# Fitting a minibinder to Darcynin 1

The binder covers a patch of Darcynin 1, a protein from Alphaproteobacteria, where an arginine-rich helical stretch lies beside a loop carrying acidic side chains, alanines and a phenylalanine.

Target sequence: MKMTIFLLLNATPGWLRISRAERSRIAAAALEPFTRNGLSLRHFDAEAFHADCSDVAMIEAETPEAYYFAIEQLRDTALITEGYFTVTQIIPSYENGFRAYEAANAV

Starting binder, a helical design of 93 residues: GFTEEDLEAIRRISERSPGIGDWIKRKAREYANATPEQRKALYKEEKRQFSEQAEKLEIRLERAGDLSPELRELMELIVSLYDRIIAWLERES

Computed backbone of the complex, before any changes:
């Protein structure tokens, strides 16, 4: 059963000050660790008016190791090192995990 | 406490942006439920949070080219409220 990990991120004022072209370049570089480690990632815009979260990344990982390597590499990207975003929560999960647990124990 | 002007601002904000309205109300409850000792640390952190949000909104207002008059008015209302809250928190710190 693959893991689904939700990263809750919050953009800083510094991110809003850089150009659209720079934001695109930095965001593309921040996605590369996930592609490199064979992870899928879906991005969701959370309103900047929700003070605790500007963005959500939904990541699917076949192994915890692949996720861990991707996160370490993400931390080395400008998105994080230049302080453009903070990761406010990491929520690991299994899709419908309780149903899978019940099915395994029904027999 | 909040003035009548502040309460009206919160009402108008909550109608258009419930998430922001809820956030402001949570901060108010956090302050109200804190002991005097807790409030000393709380003022610093809440001031930081409101200042960051005000700065982000001000940047968006500065850079907005096609912002609707209604949305611009809402964002200006939020910034104005945050500035009053920040000023109050500065006096308490």
């Amino acid at each position: 059963m693959k893991m689904t990990i939700f990263l809750l991120l919050n953009a800083t004022p510094g991110w809003l000050r850089i150009s659209r072209a720079e934001r695109s370049r930095i965001a593309a570089a921040a996605l590369e660790p996930f592609t490199r480690n064979g992870l899928s990632l879906r991005h969701f815009d959370a309103e900047a008016f929700h003070a605790d979260c500007s963005d959500v990344a939904m990541i699917e990982a076949e192994t915890p190791e692949a996720y861990y390597f991707a996160i370490e590499q993400l931390r080395d990207t400008a998105l994080i090192t230049e302080g453009y975003f903070t990761v406010t929560q990491i929520i690991p999960s299994y899709e419908n995990g309780f149903r899978a647990y019940e099915a395994a124990n029904a027999v | 406490g909040f003035t009548e002007e502040d309460l009206e601002a919160i009402r108008r904000i909550s109608e258009r942006s419930p998430g922001i309205g809820d956030w402001i109300k949570r901060k108010a409850r956090e302050y109200a439920n804190a002991t005097p000792e807790q409030r000393k640390a709380l003022y610093k952190e809440e001031k930081r949070q409101f200042s960051e949000q005000a700065e982000k909104l001000e940047i968006r207002l500065e850079r907005a080219g096609d912002l609707s008059p209604e949305l611009r008015e809402l964002m200006e209302l939020i910034v104005s409220l945050y500035d009053r809250i920040i000023a109050w928190l500065e006096r308490e710190s």

All structures and effects described here come from computation, and none was measured in an experiment. Each variant makes replacements in the template, the best binder so far, and is compared with it.

## 1. Ile59 to Trp, Arg60 to Asn

In binder helix 3, Ile59 rests against target Pro13, Leu16 and Arg17, while Arg60 grazes target Leu16 and Ala48. What happens with a bulky ring and a short amide in their places?

Result: Predicted binding is weaker, and no reliable bound arrangement emerges. Tryptophan may crowd the target helix, though the loss of arginine could also matter.

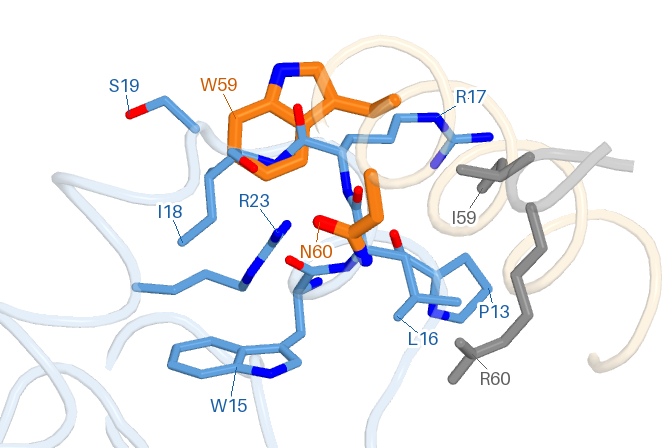
Ile59 to Trp and Arg60 to Asn on the template's pose, with old side chains gray, new ones orange and target residues, including Pro13, Leu16 and Arg17, blue. The close-ups each come from a single predicted structure, whose polar contacts are dashed; the text goes by what most predictions agree on, which may be fewer bonds.

## 2. Gln53 to Ile, Arg60 to Met

Gln53, also in helix 3, hydrogen-bonds to the backbone of target Ala51. Can hydrophobic residues stand in for it and the lightly engaged Arg60?

Result: The pair is predicted to be harmful and leaves the binder's placement uncertain. Isoleucine's side chain cannot form a hydrogen bond, which is one possible cause.

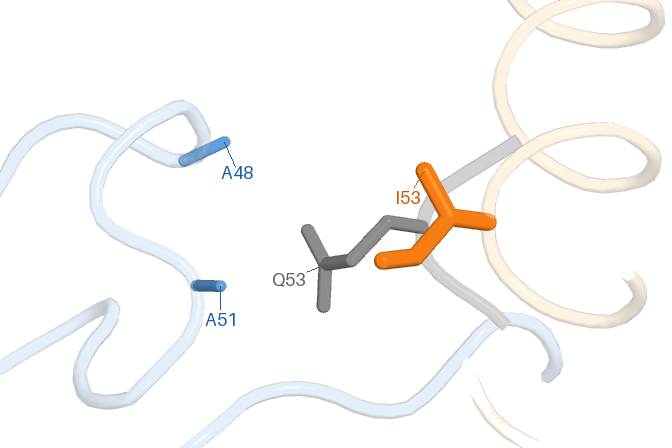
Gln53 to Ile on the template's pose, near target Ala48 and Ala51.

## 3. Tyr43 to Phe, Glu46 to Asp

Neither of these helix 3 residues has a lasting contact with the target. Does removing a hydroxyl and shortening an acid make a difference?

Result: The variant comes out behind in the prediction and cannot be placed reliably. The contacts do not explain why.

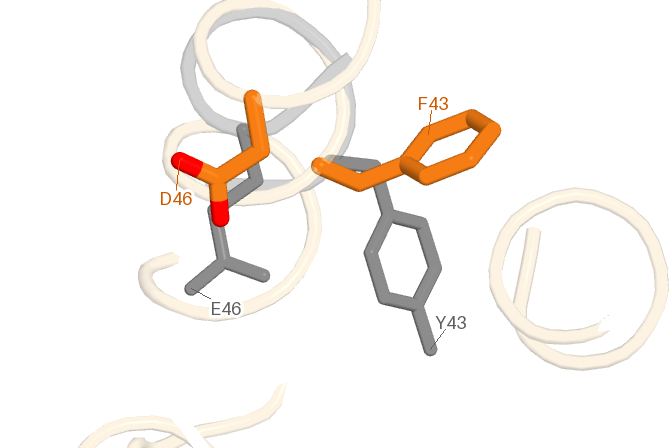
Tyr43 to Phe and Glu46 to Asp on the template's pose, with no target residue close enough to draw.

## 4. Glu55 to Gln, Lys56 to Ile

In helix 3, Glu55 touches target Pro13 and forms a salt bridge with target Arg17. Lys56 hydrogen-bonds to target Asn10 and the Ala11 backbone while lying against Pro13 and Leu16. What if both binder residues become neutral?

Result: The modelled interaction gets weaker, with no dependable pose. Glutamine cannot keep the salt bridge, nor isoleucine the side-chain hydrogen bonds, so either loss could contribute.

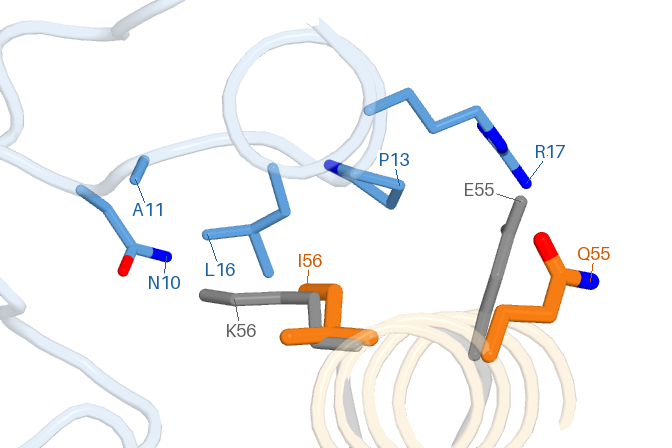
Glu55 to Gln and Lys56 to Ile on the template's pose, with target Asn10, Ala11, Pro13, Leu16 and Arg17.

## 5. Trp23 to Tyr, Arg60 to Met, Met75 to Ala

Trp23 in helix 2 brushes target Asp52, Arg60 skims target Leu16 and Ala48, and Met75 in helix 4 leans on target Phe49. How do smaller side chains fare?

Result: They are expected to hurt, and the bound position becomes unclear. Alanine may leave target Phe49 less covered, but its effect cannot be separated from the others.

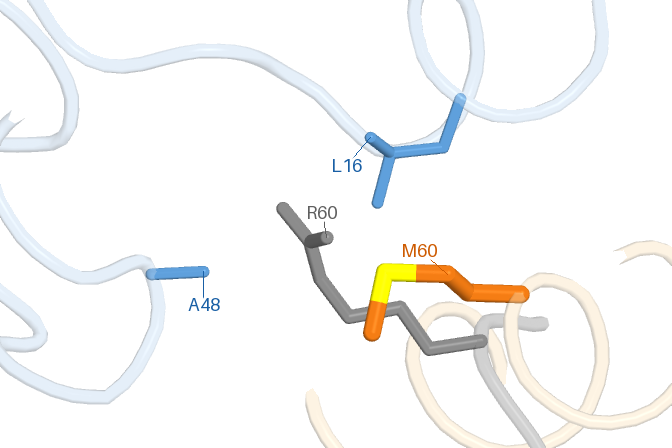
Arg60 to Met on the template's pose, near target Leu16 and Ala48.

## 6. Gln53 to Thr, Arg60 to Lys, Arg63 to Met

Arg63 in helix 3 lies against target Arg17 and bonds to its backbone, close to the like charge of target Arg23. What follows if it turns neutral while Gln53, the partner of target Ala51, and the peripheral Arg60 are shortened?

Result: Predicted binding is weaker, without a trustworthy pose. Any relief from repulsion may be outweighed by lost hydrogen bonds to the target backbone.

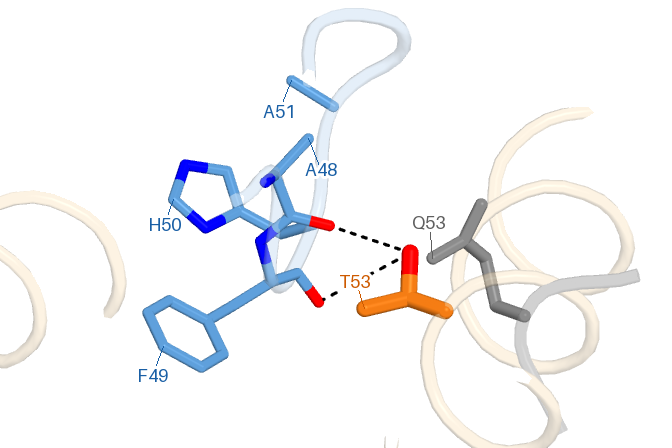
Gln53 to Thr beside target Ala48, Phe49, His50 and Ala51.

## 7. Ser17 to Pro, Gly19 to Tyr, Arg63 to Tyr

Ser17, in a binder loop, has no regular partner. Gly19 in helix 2 just reaches target His50, and Arg63 holds target Arg17. How does the interface respond to rings at all three positions?

Result: The set is predicted to be harmful, and no clear docking emerges. Proline might distort the loop, or the tyrosines might fit poorly. The starting design remains the template.

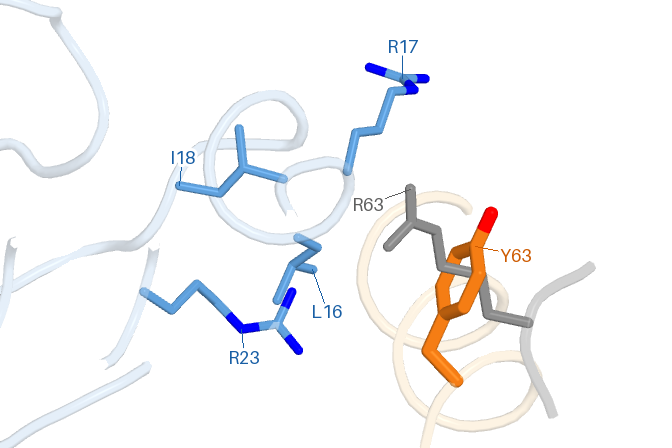
Arg63 to Tyr with target Leu16, Arg17, Ile18 and Arg23.

## 8. Gln53 to Lys, Lys56 to Tyr, Arg63 to Glu

Gln53 bonds to target Ala51, Lys56 to target Asn10 and Ala11, and Arg63 to target Arg17, near Arg23. What comes of rearranging the charges along helix 3 and adding an aromatic ring?

Result: Predicted binding is stronger, and this variant becomes the template. Lys53 keeps the backbone bond to target Ala51 and adds a salt bridge to Asp52. Tyr56 nestles among target Ala11, Thr12, Pro13, Leu16 and Glu47, hydrogen-bonding to the last. Glu63 forms salt bridges with target Arg20 and Arg23, plus a backbone hydrogen bond with Arg20.

The binder also shifts. Ser17 now bonds to the backbone of target Ala48 and touches Phe49, while binder Leu57 leaves target Phe49 and binder Ile59 leaves target Pro13 and Arg17. Better charge matching and a ring that both packs and bonds are plausible reasons, though no single replacement can take the credit.

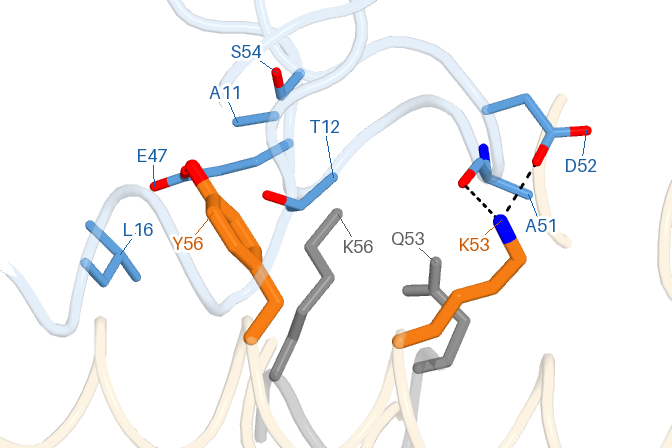
Lys56 to Tyr and Gln53 to Lys, with target residues including Ala11, Leu16, Glu47, Ala51 and Asp52.

## 9. Trp23 to Lys, Gln49 to Lys

Trp23 now sits against target Ala51, while Gln49 in helix 3 has no stable contact. What do two lysines do here?

Result: They are expected to help, and both are carried forward. Lys23 still touches target Ala51 and gains a salt bridge with Asp52, which binder Lys49 only grazes. Lys53 gives up its bonds to target Ala51 and Asp52 for the backbones of Glu47 and His50, and binder Ile59 regains target Pro13. Extra positive charge probably suits this acidic loop.

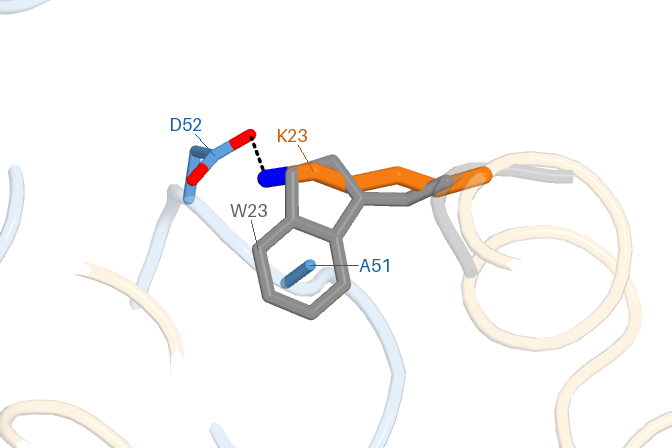
Trp23 to Lys beside target Ala51 and Asp52.

## 10. Leu7 to Arg, Gly19 to Ala, Ile86 to Val

Leu7 in helix 1 and Ile86 in helix 4 have no persistent target contacts, and Gly19 now skims target Phe49. Does changing these three matter?

Result: The variant comes out ahead in the prediction and becomes the template. Ala19 meets target His50, while Arg7 and Val86 remain unengaged. Ser17 regains target Phe49, Lys53 moves its hydrogen bonding to target Asn10, and Glu63 loses its salt bridge to target Arg20. Alanine may fill a small gap and steady helix 2, though it is not tested alone.

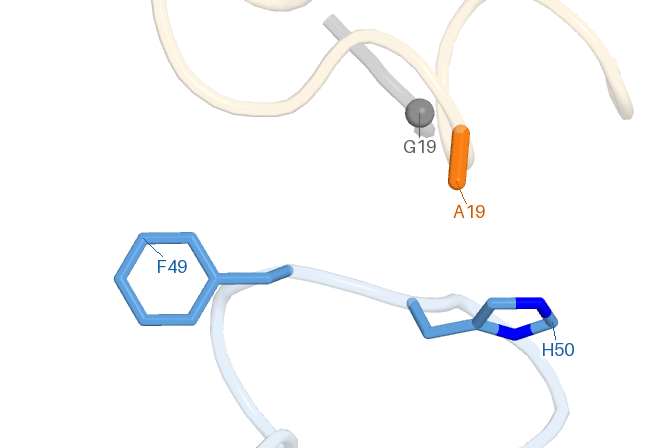
Gly19 to Ala beside target Phe49 and His50.

## 11. Ser17 to Ala, Glu45 to Lys, Trp88 to Met

Ser17 bonds to the backbone of target Ala48 and rests on Phe49. Binder Glu45 in helix 3 and Trp88 in helix 4 lack steady partners on the target. What if they change as the serine loses its hydroxyl?

Result: Predicted binding is much weaker. Ala17 still touches target Phe49, but the hydrogen bond is gone. Elsewhere, Tyr56 loses target Thr12 and Met75 loses target Glu47, while Lys53 returns to the target loop's backbone and Glu63 recovers its bridge to target Arg20. The missing hydroxyl is a likely cause, although the other replacements could affect the binder's fold.

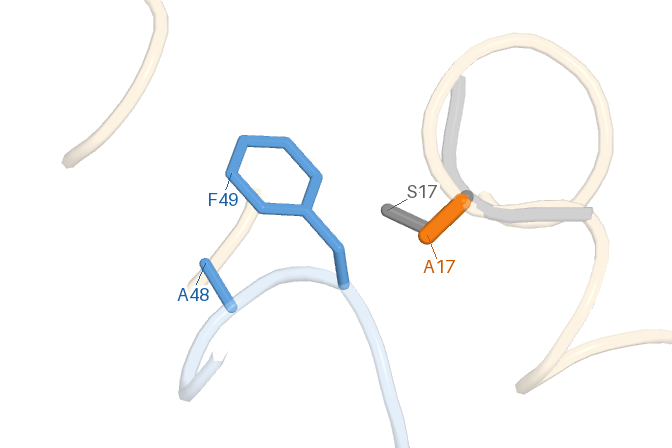
Ser17 to Ala beside target Ala48 and Phe49.

## 12. Lys53 to Asn, Ile59 to Met

In the template, Lys53 hydrogen-bonds to target Asn10, and Ile59 presses against target Leu16. Can a short amide and a flexible hydrophobic chain do these jobs?

Result: The modelled interaction gets far weaker, with no settled arrangement. Asparagine may lack the necessary reach, and methionine may fit less snugly than branched isoleucine.

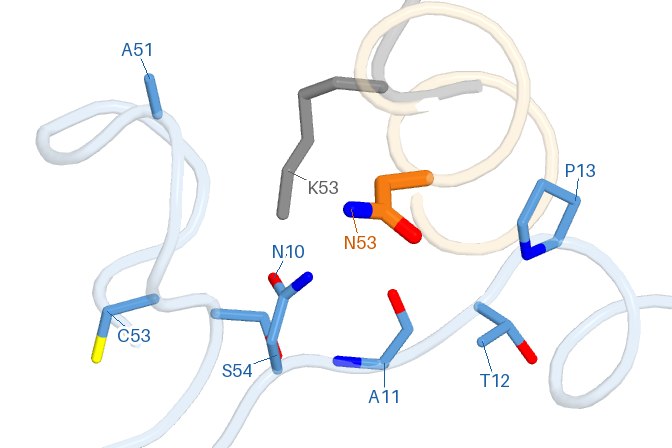
Lys53 to Asn on the template's pose, with target residues including Asn10, Ala11 and Ala51.

## 13. Ser17 to Ile, Ile78 to Val

Ser17 engages target Ala48 and Phe49, and Ile78 in helix 4 also touches target Ala48. How does a larger residue at the first position combine with a smaller one at the second?

Result: The pair is predicted to be very harmful, leaving the pose unresolved. Like alanine, isoleucine lacks serine's hydroxyl, which again suggests that its hydrogen bond matters.

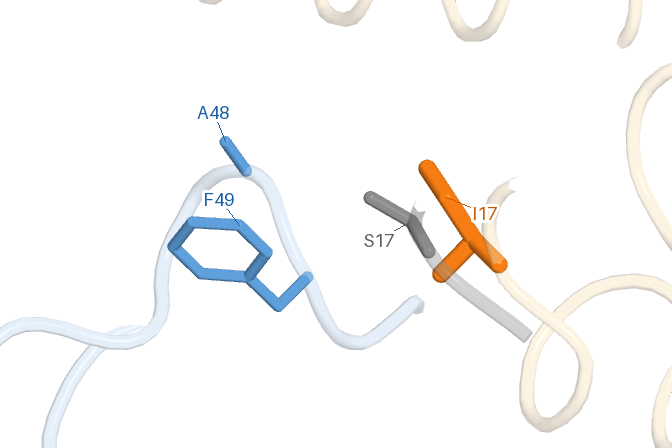
Ser17 to Ile beside target Ala48 and Phe49.

## 14. Ala9 to Ile, Arg16 to Gly, Lys44 to Ala

Arg16 in helix 1 makes glancing contact with target Phe49. Ala9 in the same helix and Lys44 in helix 3 make none that lasts. How sensitive is the design to these outlying positions?

Result: The variant falls far behind in the prediction and has no reliable placement. The contacts offer little explanation, though glycine might loosen the helix just before Ser17.

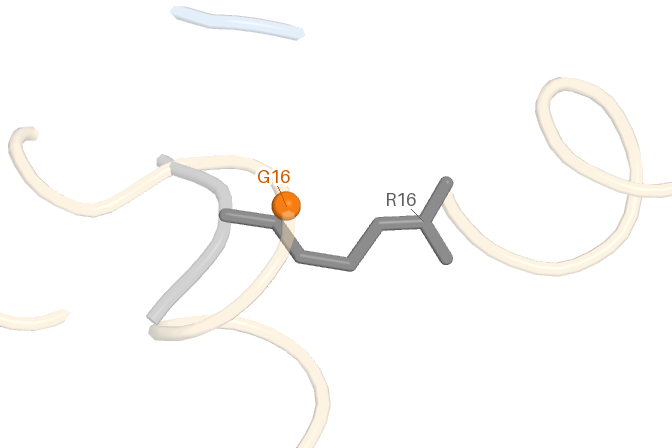
Arg16 to Gly, with no target residue near enough to show.

## 15. Ala19 to Val, Leu71 to Val, Leu74 to Phe

Ala19 lies against target His50. In helix 4, Leu71 brushes target Ala48, and Leu74 covers target Ala48 and Phe49. What happens when these hydrophobic side chains change shape?

Result: The replacements are expected to hurt greatly, and the docking is uncertain. Val19 or Phe74 may crowd the target loop. A size limit at position 19 would also fit the tyrosine in variant 7.

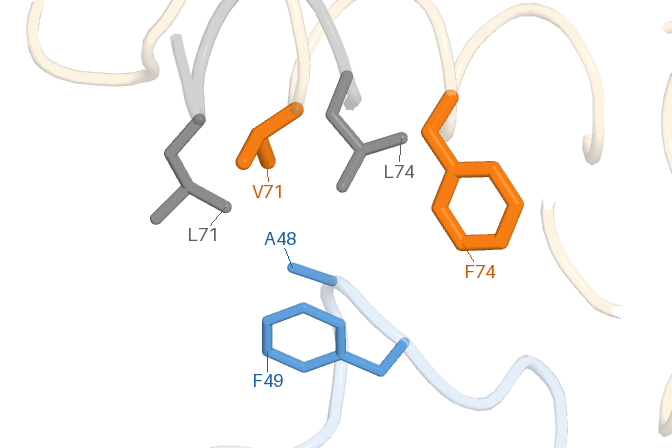
Leu74 to Phe and Leu71 to Val near target Ala48 and Phe49.

## 16. Glu46 to Asp, Ile78 to Asp

Glu46 has no lasting target contact, whereas Ile78 rests on target Ala48. What is the effect of aspartate at both positions?

Result: The modelled interaction gets stronger, and both replacements join the template. Asp46 remains unengaged, and Asp78 only grazes target Glu47 and Ala48. Lys53 switches from target Asn10 to the backbones of Glu47 and His50. These contacts do not readily explain the gain, particularly with a new acid near target Glu47.

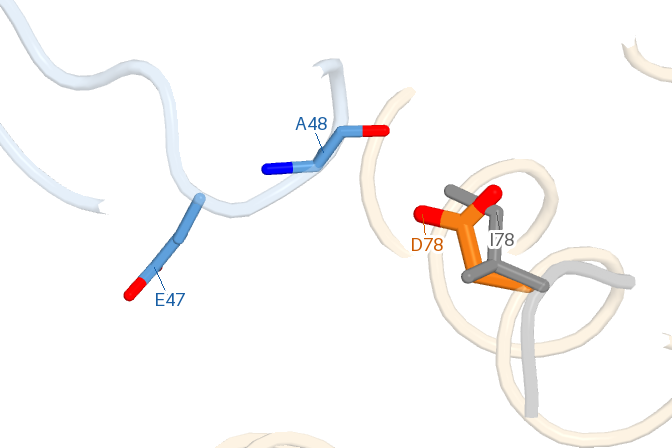
Ile78 to Asp near target Glu47 and Ala48.

## 17. Arg16 to Trp, Ile20 to Ser, Arg60 to Leu

Arg16 skims target Phe49, and Ile20 in helix 2 sits against target Phe49 and His50. Arg60 now lies along target Leu16 and Glu47, forming a salt bridge with the latter. What if the arginines turn hydrophobic and the isoleucine polar?

Result: Predicted binding is far weaker, with no credible pose, so the template stands. Leucine cannot form the salt bridge, and serine probably covers target Phe49 poorly.

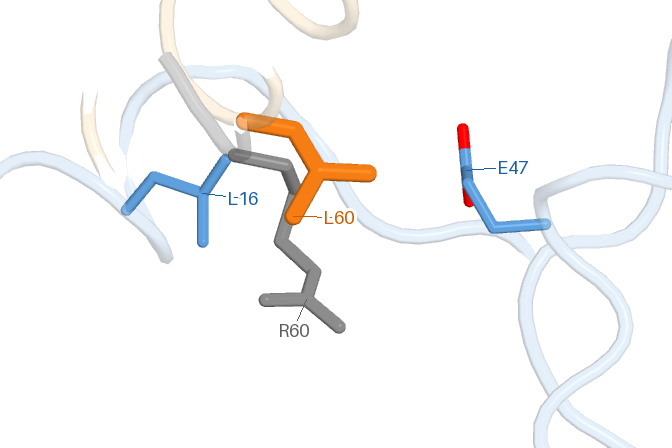
Arg60 to Leu beside target Leu16 and Glu47.

## What this target wants from a binder

The best design is variant 16, whose predicted binding is much stronger than that of the starting binder and whose interface is modelled with confidence. It carries the replacements from variants 8, 9, 10 and 16.

Final sequence: GFTEEDREAIRRISERSPAIGDKIKRKAREYANATPEQRKALYKEDKRKFSEKAEYLEIRLEEAGDLSPELRELMELDVSLYDRIVAWLERES

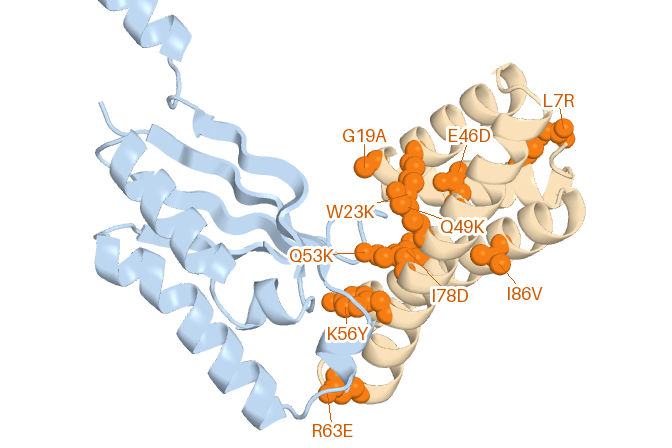
The whole final complex, with the target pale blue, the binder pale orange and side chains that differ from the start as orange spheres.

The predictions favor opposite charges for the two parts of the site. Binder acids Glu55 and Glu63 pair with target Arg17 and Arg23, while binder bases Lys23 and Arg60 pair with target Asp52 and Glu47. Hydrogen bonds to the target loop's backbone also appear valuable, supplied by a small donor at Ser17 and a long one at Lys53.

For packing, the predictions favor a tyrosine at binder position 56, which covers target Pro13 and Leu16 alongside binder Ile59 and bonds to target Glu47. Small or medium hydrophobic side chains, the binder's Ala19, Ile20, Leu74 and Met75, surround the target loop from Glu47 to His50.

They disfavor variants that remove the Ser17 hydroxyl, shorten position 53, replace Arg60 or add bulk at binder positions 19, 59 and 74. Because every variant combines replacements, each of these preferences is an inference about its position.